Side-chain substitutions in a minibinder against an NTF2 fold immunity protein

The target was an NTF2 fold immunity protein domain-containing protein from Pseudomonadota, possibly a single domain of it.

Target sequence: MENAKEILFKFFDEMYLWNKDAYQYTQENGFSSKTQKVLLSILEPIVKKFCTKKISDRISVKCSEIPKYDKNNLLLERTEEINKNKIAFYIRELNRSKSLYKYTLIYKNGVWLIDRKDWFVEFDNKWEKHYI

Starting binder sequence: QDFYEQLDPEDQRILEPIQRVLSPEEFRELVERAARETPGRSPDRFVFALYELYKEFMEERERRRRRQ

The predicted pose of the binder on its target:
Amino acid sequence: MENAKEILFKFFDEMYLWNKDAYQYTQENGFSSKTQKVLLSILEPIVKKFCTKKISDRISVKCSEIPKYDKNNLLLERTEEINKNKIAFYIRELNRSKSLYKYTLIYKNGVWLIDRKDWFVEFDNKWEKHYI
Amino acid sequence: QDFYEQLDPEDQRILEPIQRVLSPEEFRELVERAARETPGRSPDRFVFALYELYKEFMEERERRRRRQ
Repeated sequence: MENAKEILFKFFDEMYLWNKDAYQYTQENGFSSKTQKVLLSILEPIVKKFCTKKISDRISVKCSEIPKYDKNNLLLERTEEINKNKIAFYIRELNRSKSLYKYTLIYKNGVWLIDRKDWFVEFDNKWEKHYI
Repeated sequence: QDFYEQLDPEDQRILEPIQRVLSPEEFRELVERAARETPGRSPDRFVFALYELYKEFMEERERRRRRQ
């Protein structure tokens, strides 16, 4: 049985690979409606495996040359145990925009699932619901 | 415009506060500097450079205010 941190970092690994492959596929094939459907069909099983249904409104198939979720460039800065069934992880990206994220996981039916990703908007000093 | 539309939503959101806070002249100056720092012209690398310059600009602006 995997704990919440193990689930989060396994999610990072699978998303990293998807982002790398998606960028390359887009460079080779363009970003047409057909390409987007292909990319989404590969992404959806990953999201379904690791996330609650709430995340489905925050999915995008747009990607960048420097892939998101590279765990060698992610730093766990803080862990907040909200209660026995809910944990927040504060993750600093060390490359790209060097943004601070908060991943909230919930324990449901014997597994930890990602329920929410937030971005700290430094200019406004507030958290905003974000895309995965 | 095509540049902006190709960015993932995270990178698009980074740019929005910048345009809200800077004058058109300030924004143009940062854009020109970011372009010089990103030869090869990858959209995401440009956005990251622009955001870093923005943060430096805002820190300097805050330091000037506090010296009064």

All structures and binding changes described here were computed by prediction, and none was measured in the laboratory.

The first variant, E5D, shortened an acidic side chain in a binder loop. The starting design, which served as the baseline, could not be placed reliably on the target, so E5 had no assignable contacts. The substitution was predicted to hurt binding. The variant's placement was also uncertain, leaving no structural explanation.

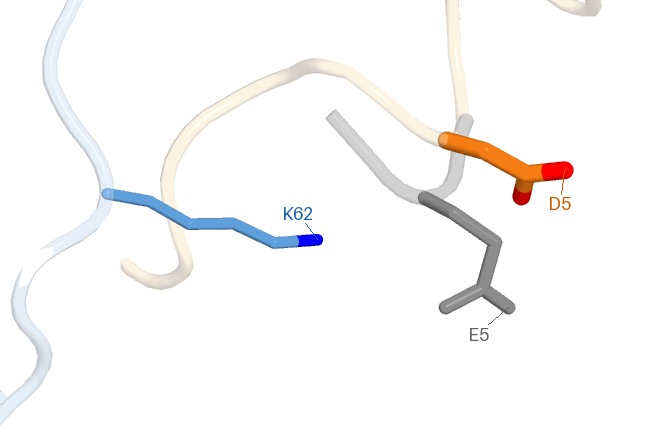
E5D near target K62, with the old side chain in gray, the new one in orange and target residues in blue. The close-ups each come from a single predicted structure, whose polar contacts are dashed; the text goes by what most predictions agree on, which may be fewer bonds.

F48D exchanged an aromatic ring in the binder's third helix, also without known partners, for a small acid. It was classified as affinity-reducing in the prediction. No dependable pose emerged, although a loss of hydrophobic surface may have contributed.

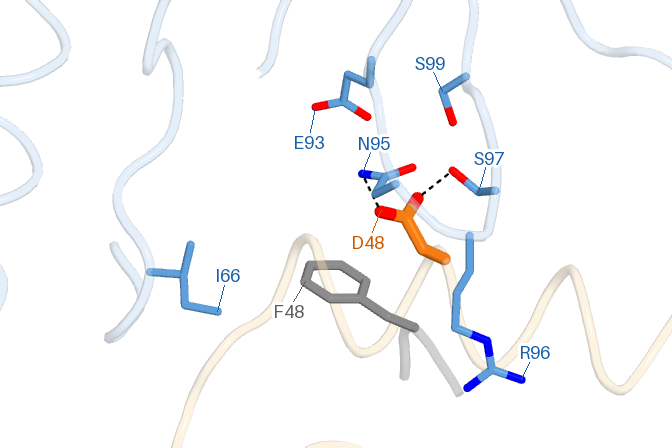
F48D with target I66, E93, R96 and S97.

Y51R replaced another ring of unknown contacts in that helix with a flexible, positive side chain. With it in place, the binder was predicted to underperform the baseline. The complex remained too uncertain to show why.

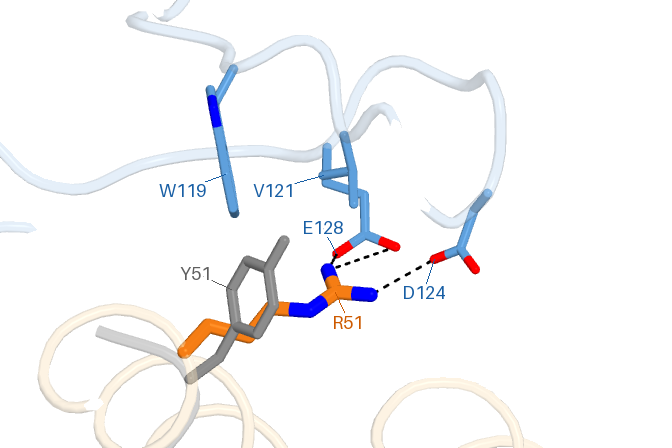
Y51R with target W119, V121, D124 and E128, the old binder overlaid on the new pose.

D11M+S42D removed an acid from the first helix and added one to a loop, both at sites with no established partners. The pair was predicted to weaken binding. Without a reliable pose, the effects of the two could not be separated.

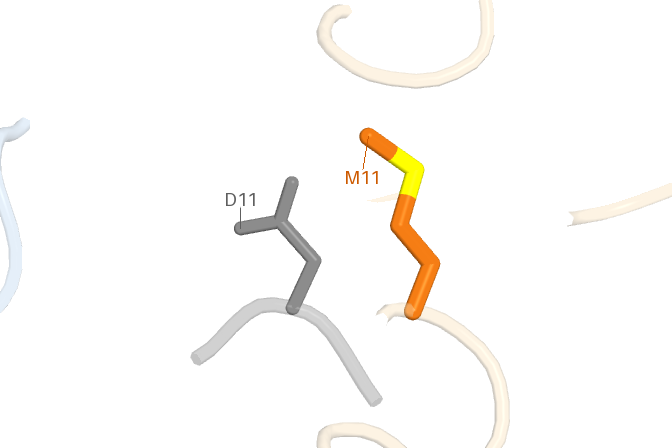
D11M, with the old binder overlaid on the new pose and no target residue close enough to draw.

R13P+E52L replaced charged residues in the first and third helices, again of unknown contacts. The prediction classed this variant as affinity-reducing, and the starting design remained the baseline. Proline may have disturbed the first helix, but no trustworthy complex was available to support that idea.

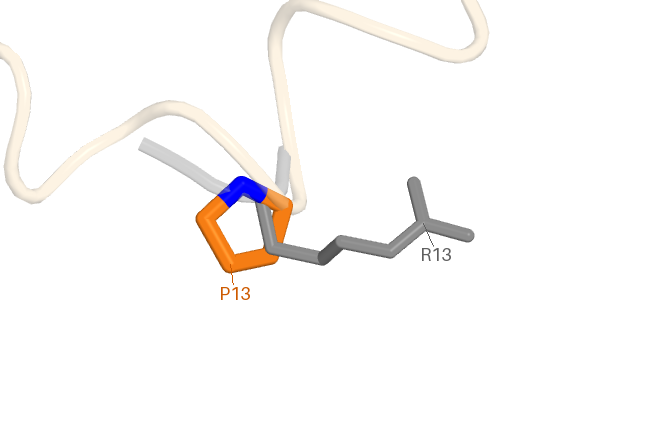
R13P, with the old binder overlaid on the new pose and no target residue within drawing range.

Q6M+E10Q made a loop residue hydrophobic and neutralized an acid in the first helix; neither original residue had defined partners. The variant outperformed the baseline in predicted binding and replaced it. A credible pose now appeared. Binder M6 lay against target F31, while binder Q10 packed against target K68, Y101 and H130 and hydrogen-bonded to Y101 and K117. Methionine suits an aromatic neighbor, and an amide can both donate and accept hydrogen bonds, so either change could have helped.

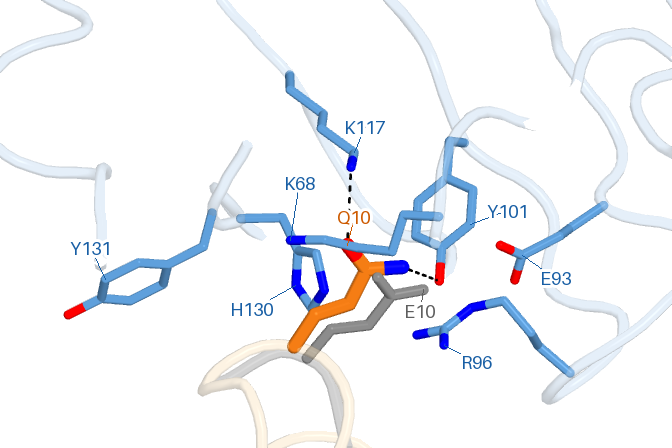
E10Q among target K68, Y101, K117 and H130.

P9T+Y51E altered binder P9, which rested against target S60 and Y131 from the first helix, and binder Y51, which lay against target S97 and F123. The pair was predicted to hurt binding severely. The pose became unreliable, perhaps because two rings that had met aromatic target residues were replaced by polar groups.

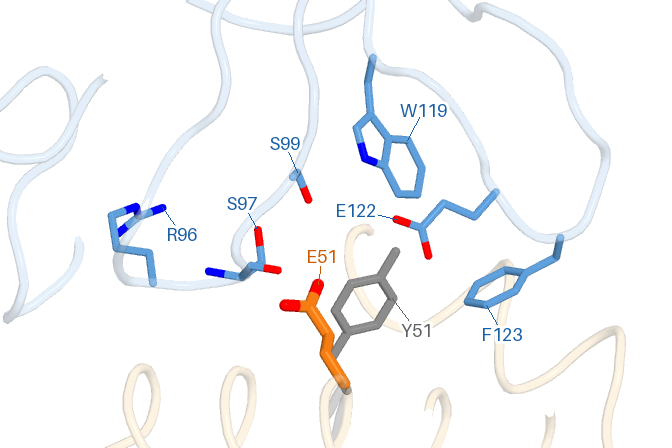
Y51E overlaid on the earlier pose, with target S97, E122 and F123.

D11E+I14V made two conservative changes in the first helix. Binder D11 had formed a hydrogen bond to target S64 and a salt bridge with R96, and binder I14 had packed against target W119. The variant was classified as strongly affinity-reducing in the model. It could no longer be placed with confidence. A longer acid might have misaligned the polar contacts, or valine might have fallen short of the tryptophan.

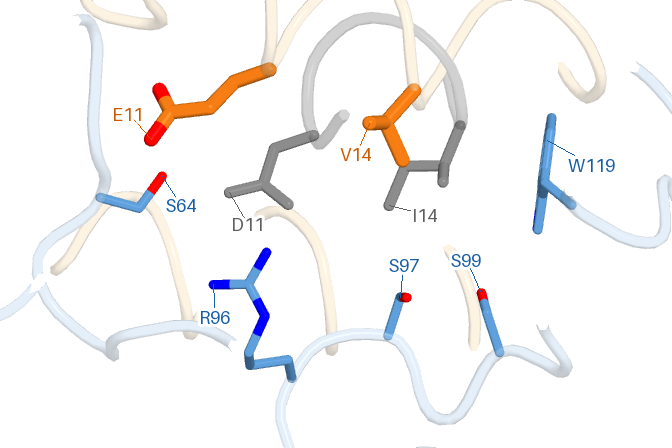
D11E+I14V overlaid on the earlier pose, with target S64, R96 and W119.

M6Q+Y51F restored glutamine where binder M6 met target F31 and removed the hydroxyl from binder Y51, beside target S97 and F123. With both in place, the binder was predicted to underperform the baseline. Q6 only grazed target K62, and F51 kept its contact with S97 but not F123. Binder Q10 also lost target Y101, although it gained a hydrogen bond to the Y131 backbone and binder P9 reached target K62. The lost aromatic contacts plausibly outweighed these gains, but neither substitution was isolated.

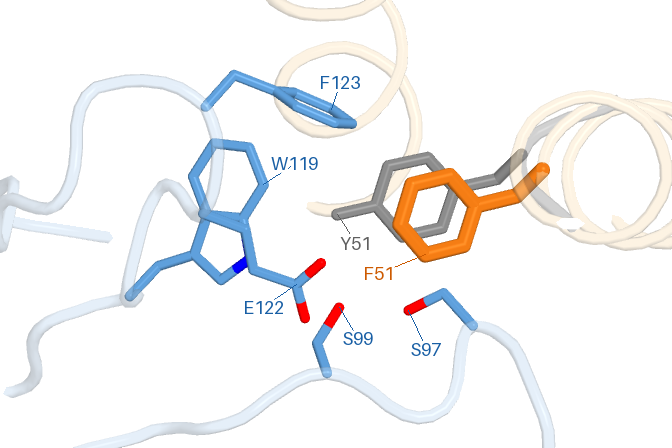
Y51F with target S97, E122 and F123.

D11E was next evaluated alone, lengthening the acid that engaged target S64 and R96. It was predicted to hurt binding greatly, and no reliable pose survived. The extra methylene was thus sufficient for a large loss without I14V. The likely inference was that this particular baseline depended on the exact reach of the aspartate.

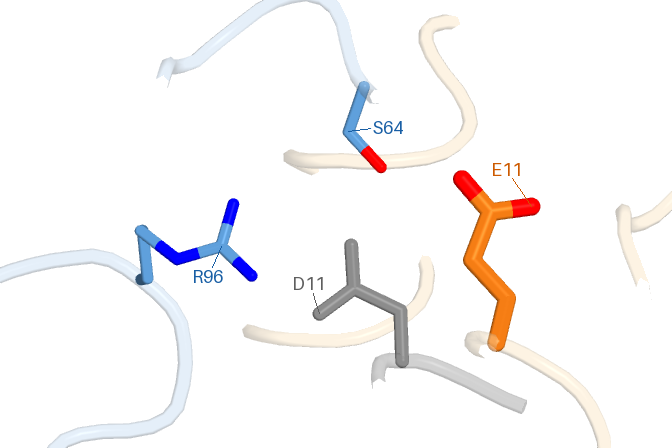
D11E overlaid on the earlier pose, with target S64 and R96.

M6R+F48D put charges in place of binder M6, against target F31, and binder F48, against target I66, R96 and S97. The predicted classification was strongly affinity-reducing. The placement again became uncertain. Burying a charge costs its hydration, which may have mattered at either site, and F48D had already fared poorly alone in the starting design.

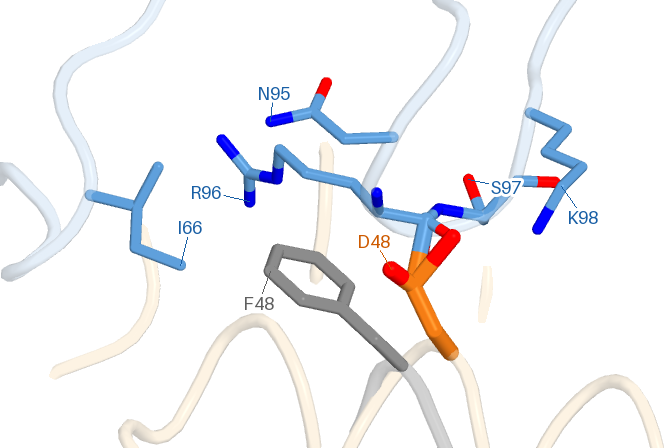
F48D with target I66, R96, S97 and K98.

R20Q+E52L changed two peripheral residues: binder R20 in the first helix only brushed target D124, and binder E52 was in marginal contact with target S97 and K98. The variant fell far below the baseline in predicted binding and lacked a dependable pose. Such light contacts did not explain so large a loss, although each substitution removed a charge near an opposite one on the target.

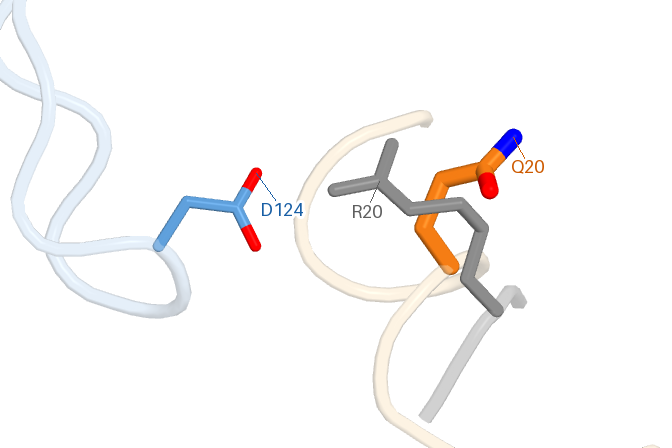
R20Q overlaid on the earlier pose, with target D124.

D44R+Y54R introduced two arginines into the third helix. Binder D44 had packed against target S64 and E65 and hydrogen-bonded to the backbone of E65 and I66, despite the nearby negative charge of E65. Binder Y54 had rested on target F123. The pair was predicted to impair binding sharply, and the pose was lost. Arginine could not mimic a short carboxylate accepting backbone hydrogen bonds, which probably mattered more than complementing E65, though removal of the tyrosine could also have been responsible.

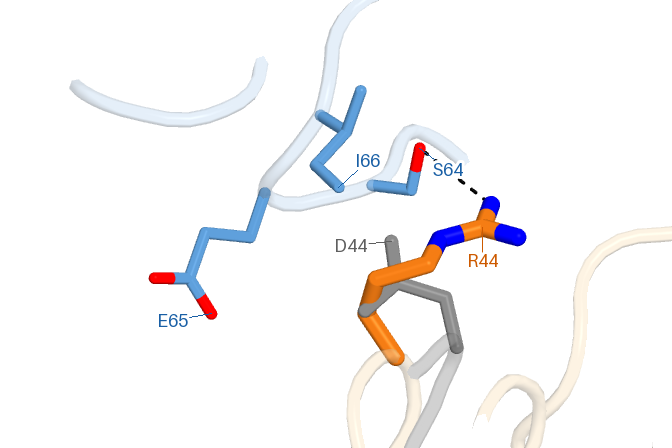
D44R with target S64, E65 and I66.

Q10L+E52F placed hydrophobic residues at two polar sites. Binder Q10 had hydrogen-bonded to target Y101 and K117 and touched K68 and H130, whereas binder E52 had only skimmed target S97 and K98. The model classed the variant as strongly affinity-reducing and gave no secure placement. Leucine's inability to form side-chain hydrogen bonds was a reasonable suspect, but the share of E52F was unknown.

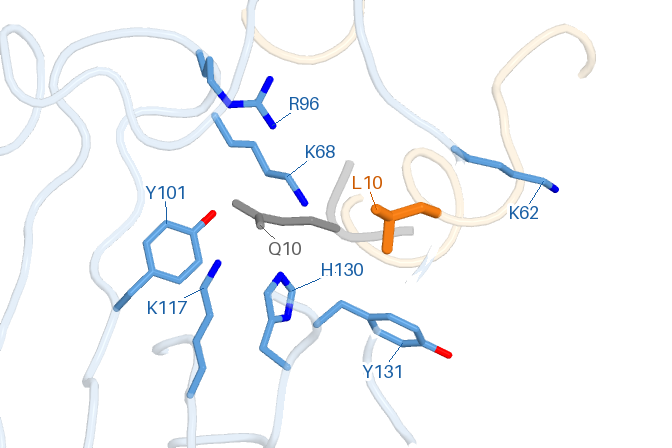
Q10L overlaid on the earlier pose, with target K68, Y101, K117 and H130.

Q12R+P17H changed two residues in the first helix. Binder Q12 had scarcely reached target K62, and binder P17 had packed against target W119, V121 and F123. With these in place, the binder was predicted to outperform the baseline, and both were carried forward. H17 retained only F123, and R12 sat near the like charge of K62, so local contacts did not explain the gain. Elsewhere, binder Q1 engaged target T26 and G30 and binder D8 met target K62, while binder Q10 and R13 lost packing on target H130 and binder D11 lost its bond to target S64. Removing a helical proline may have let the binder settle differently.

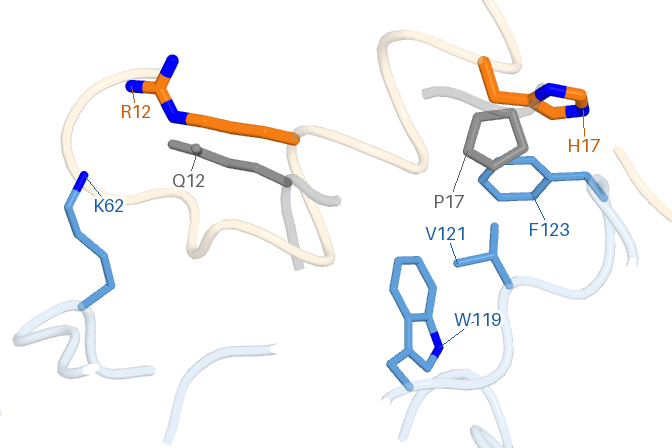
Q12R+P17H with target K62, W119, V121 and F123.

P9H replaced the binder proline that lay against target S60 and Y131. It was predicted to help binding and became part of the baseline. H9 kept the contact with Y131 and added a hydrogen bond to target E128. The backbone of binder L7 also bonded to target K62, while binder Q1 lost its contacts and binder D11 lost its salt bridge with target R96. This gain belonged to a single substitution, probably because imidazole could pack against an aromatic ring while also offering a polar group.

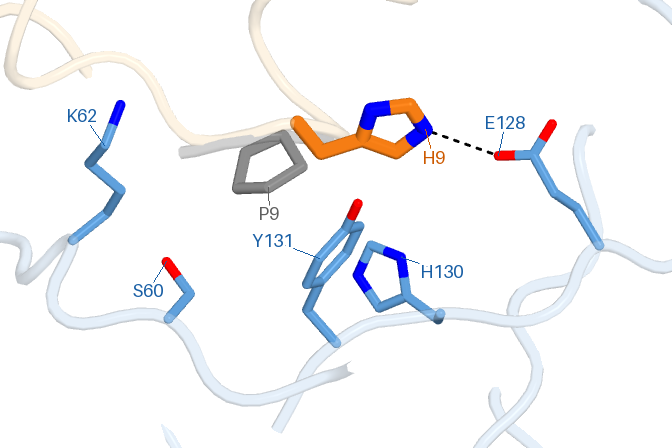
P9H with target S60, E128, H130 and Y131.

Q10E+F48T restored the original acid at binder position 10 and reduced the bulk at 48. By then Q10 hydrogen-bonded to target S97, S99, Y101 and H130 and packed against Y101 and W119, while F48 lay against target I66, R96 and S97. The variant was classified as affinity-enhancing in the prediction and became the baseline. E10 kept S99, Y101 and W119 and formed a salt bridge with target R96, despite approaching the acidic E93. T48 still met I66 and R96. Binder H9 gained target H130 and binder Y51 gained target E122, while the L7 bond disappeared. The salt bridge may have helped, but it was not tested apart from F48T. Since glutamate had also been present at the start, its value probably depended on its surroundings.

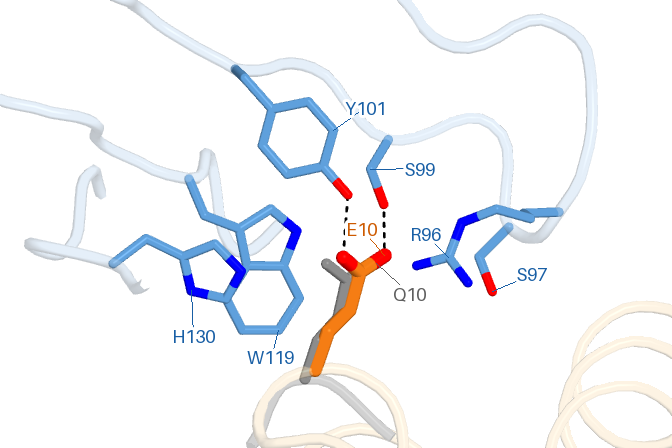
Q10E with target R96, S97, S99, Y101, W119 and H130.

D2E+D11E lengthened two binder acids: D2, in a loop, had no persistent target contact, and D11 now only grazed target S97. The variant roughly matched the baseline in predicted binding and was not adopted. E2 packed against target G30 and F31 and hydrogen-bonded to the F31 backbone, and the L7 bond returned. Binder E11 formed a salt bridge with target R96 while binder E10 lost its own, suggesting an exchange with little net benefit. D11E may have been tolerable here because the aspartate had already given up its earlier bonds, although D2E could have masked a cost.

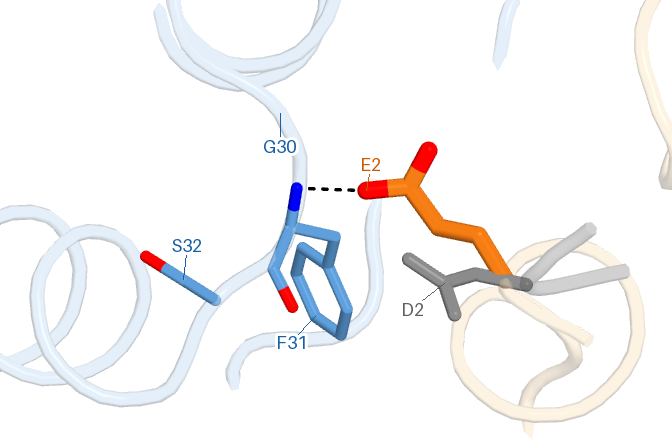
D2E with target G30, F31 and S32.

The best design overall was the baseline reached with Q10E+F48T. It differed from the start by Q6M+P9H+Q12R+P17H+F48T, was predicted to bind far better and had a confidently modelled interface.

Final binder sequence: QDFYEMLDHEDRRILEHIQRVLSPEEFRELVERAARETPGRSPDRFVTALYELYKEFMEERERRRRRQ

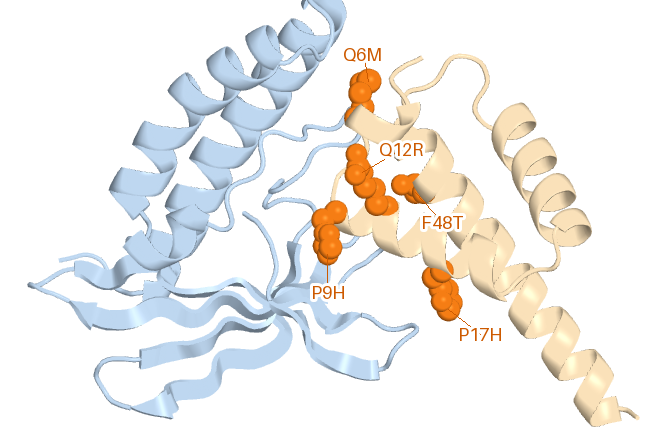
The final complex, with the target in pale blue, the binder in pale orange and side chains that differ from the start as orange spheres.

Taken together, the predictions favored a binder that met the target's aromatic residues with nonpolar or ring-shaped side chains: M6 against target F31, H9 against target H130 and Y131, and H17 against target F123. Of these, only H9 was shown to help on its own. Binder position 10 appeared to need a polar group able to hydrogen-bond to target Y101, with glutamate also reaching R96. Around it, binder D8 paired with target K68 and R96, and binder R13 with target D124 and E128.

On the third helix, the predictions favored a short acid at 44 for the backbone of target E65 and I66, an uncharged residue at 48 against target I66, and tyrosine at 51 beside target S97 and E122. Complementary charges completed the modelled interface, with binder R41 and R45 at target E65, binder E52 at target K98 and binder K55 at target E122. The predictions argued against aspartate at 48, arginine at 51, and a longer acid at 11 while aspartate there held target S64 and R96. With less certainty, because they came only in pairs, they also disfavored hydrophobic residues at 10 or 52, glutamine or arginine at 6, and arginine at 44 or 54.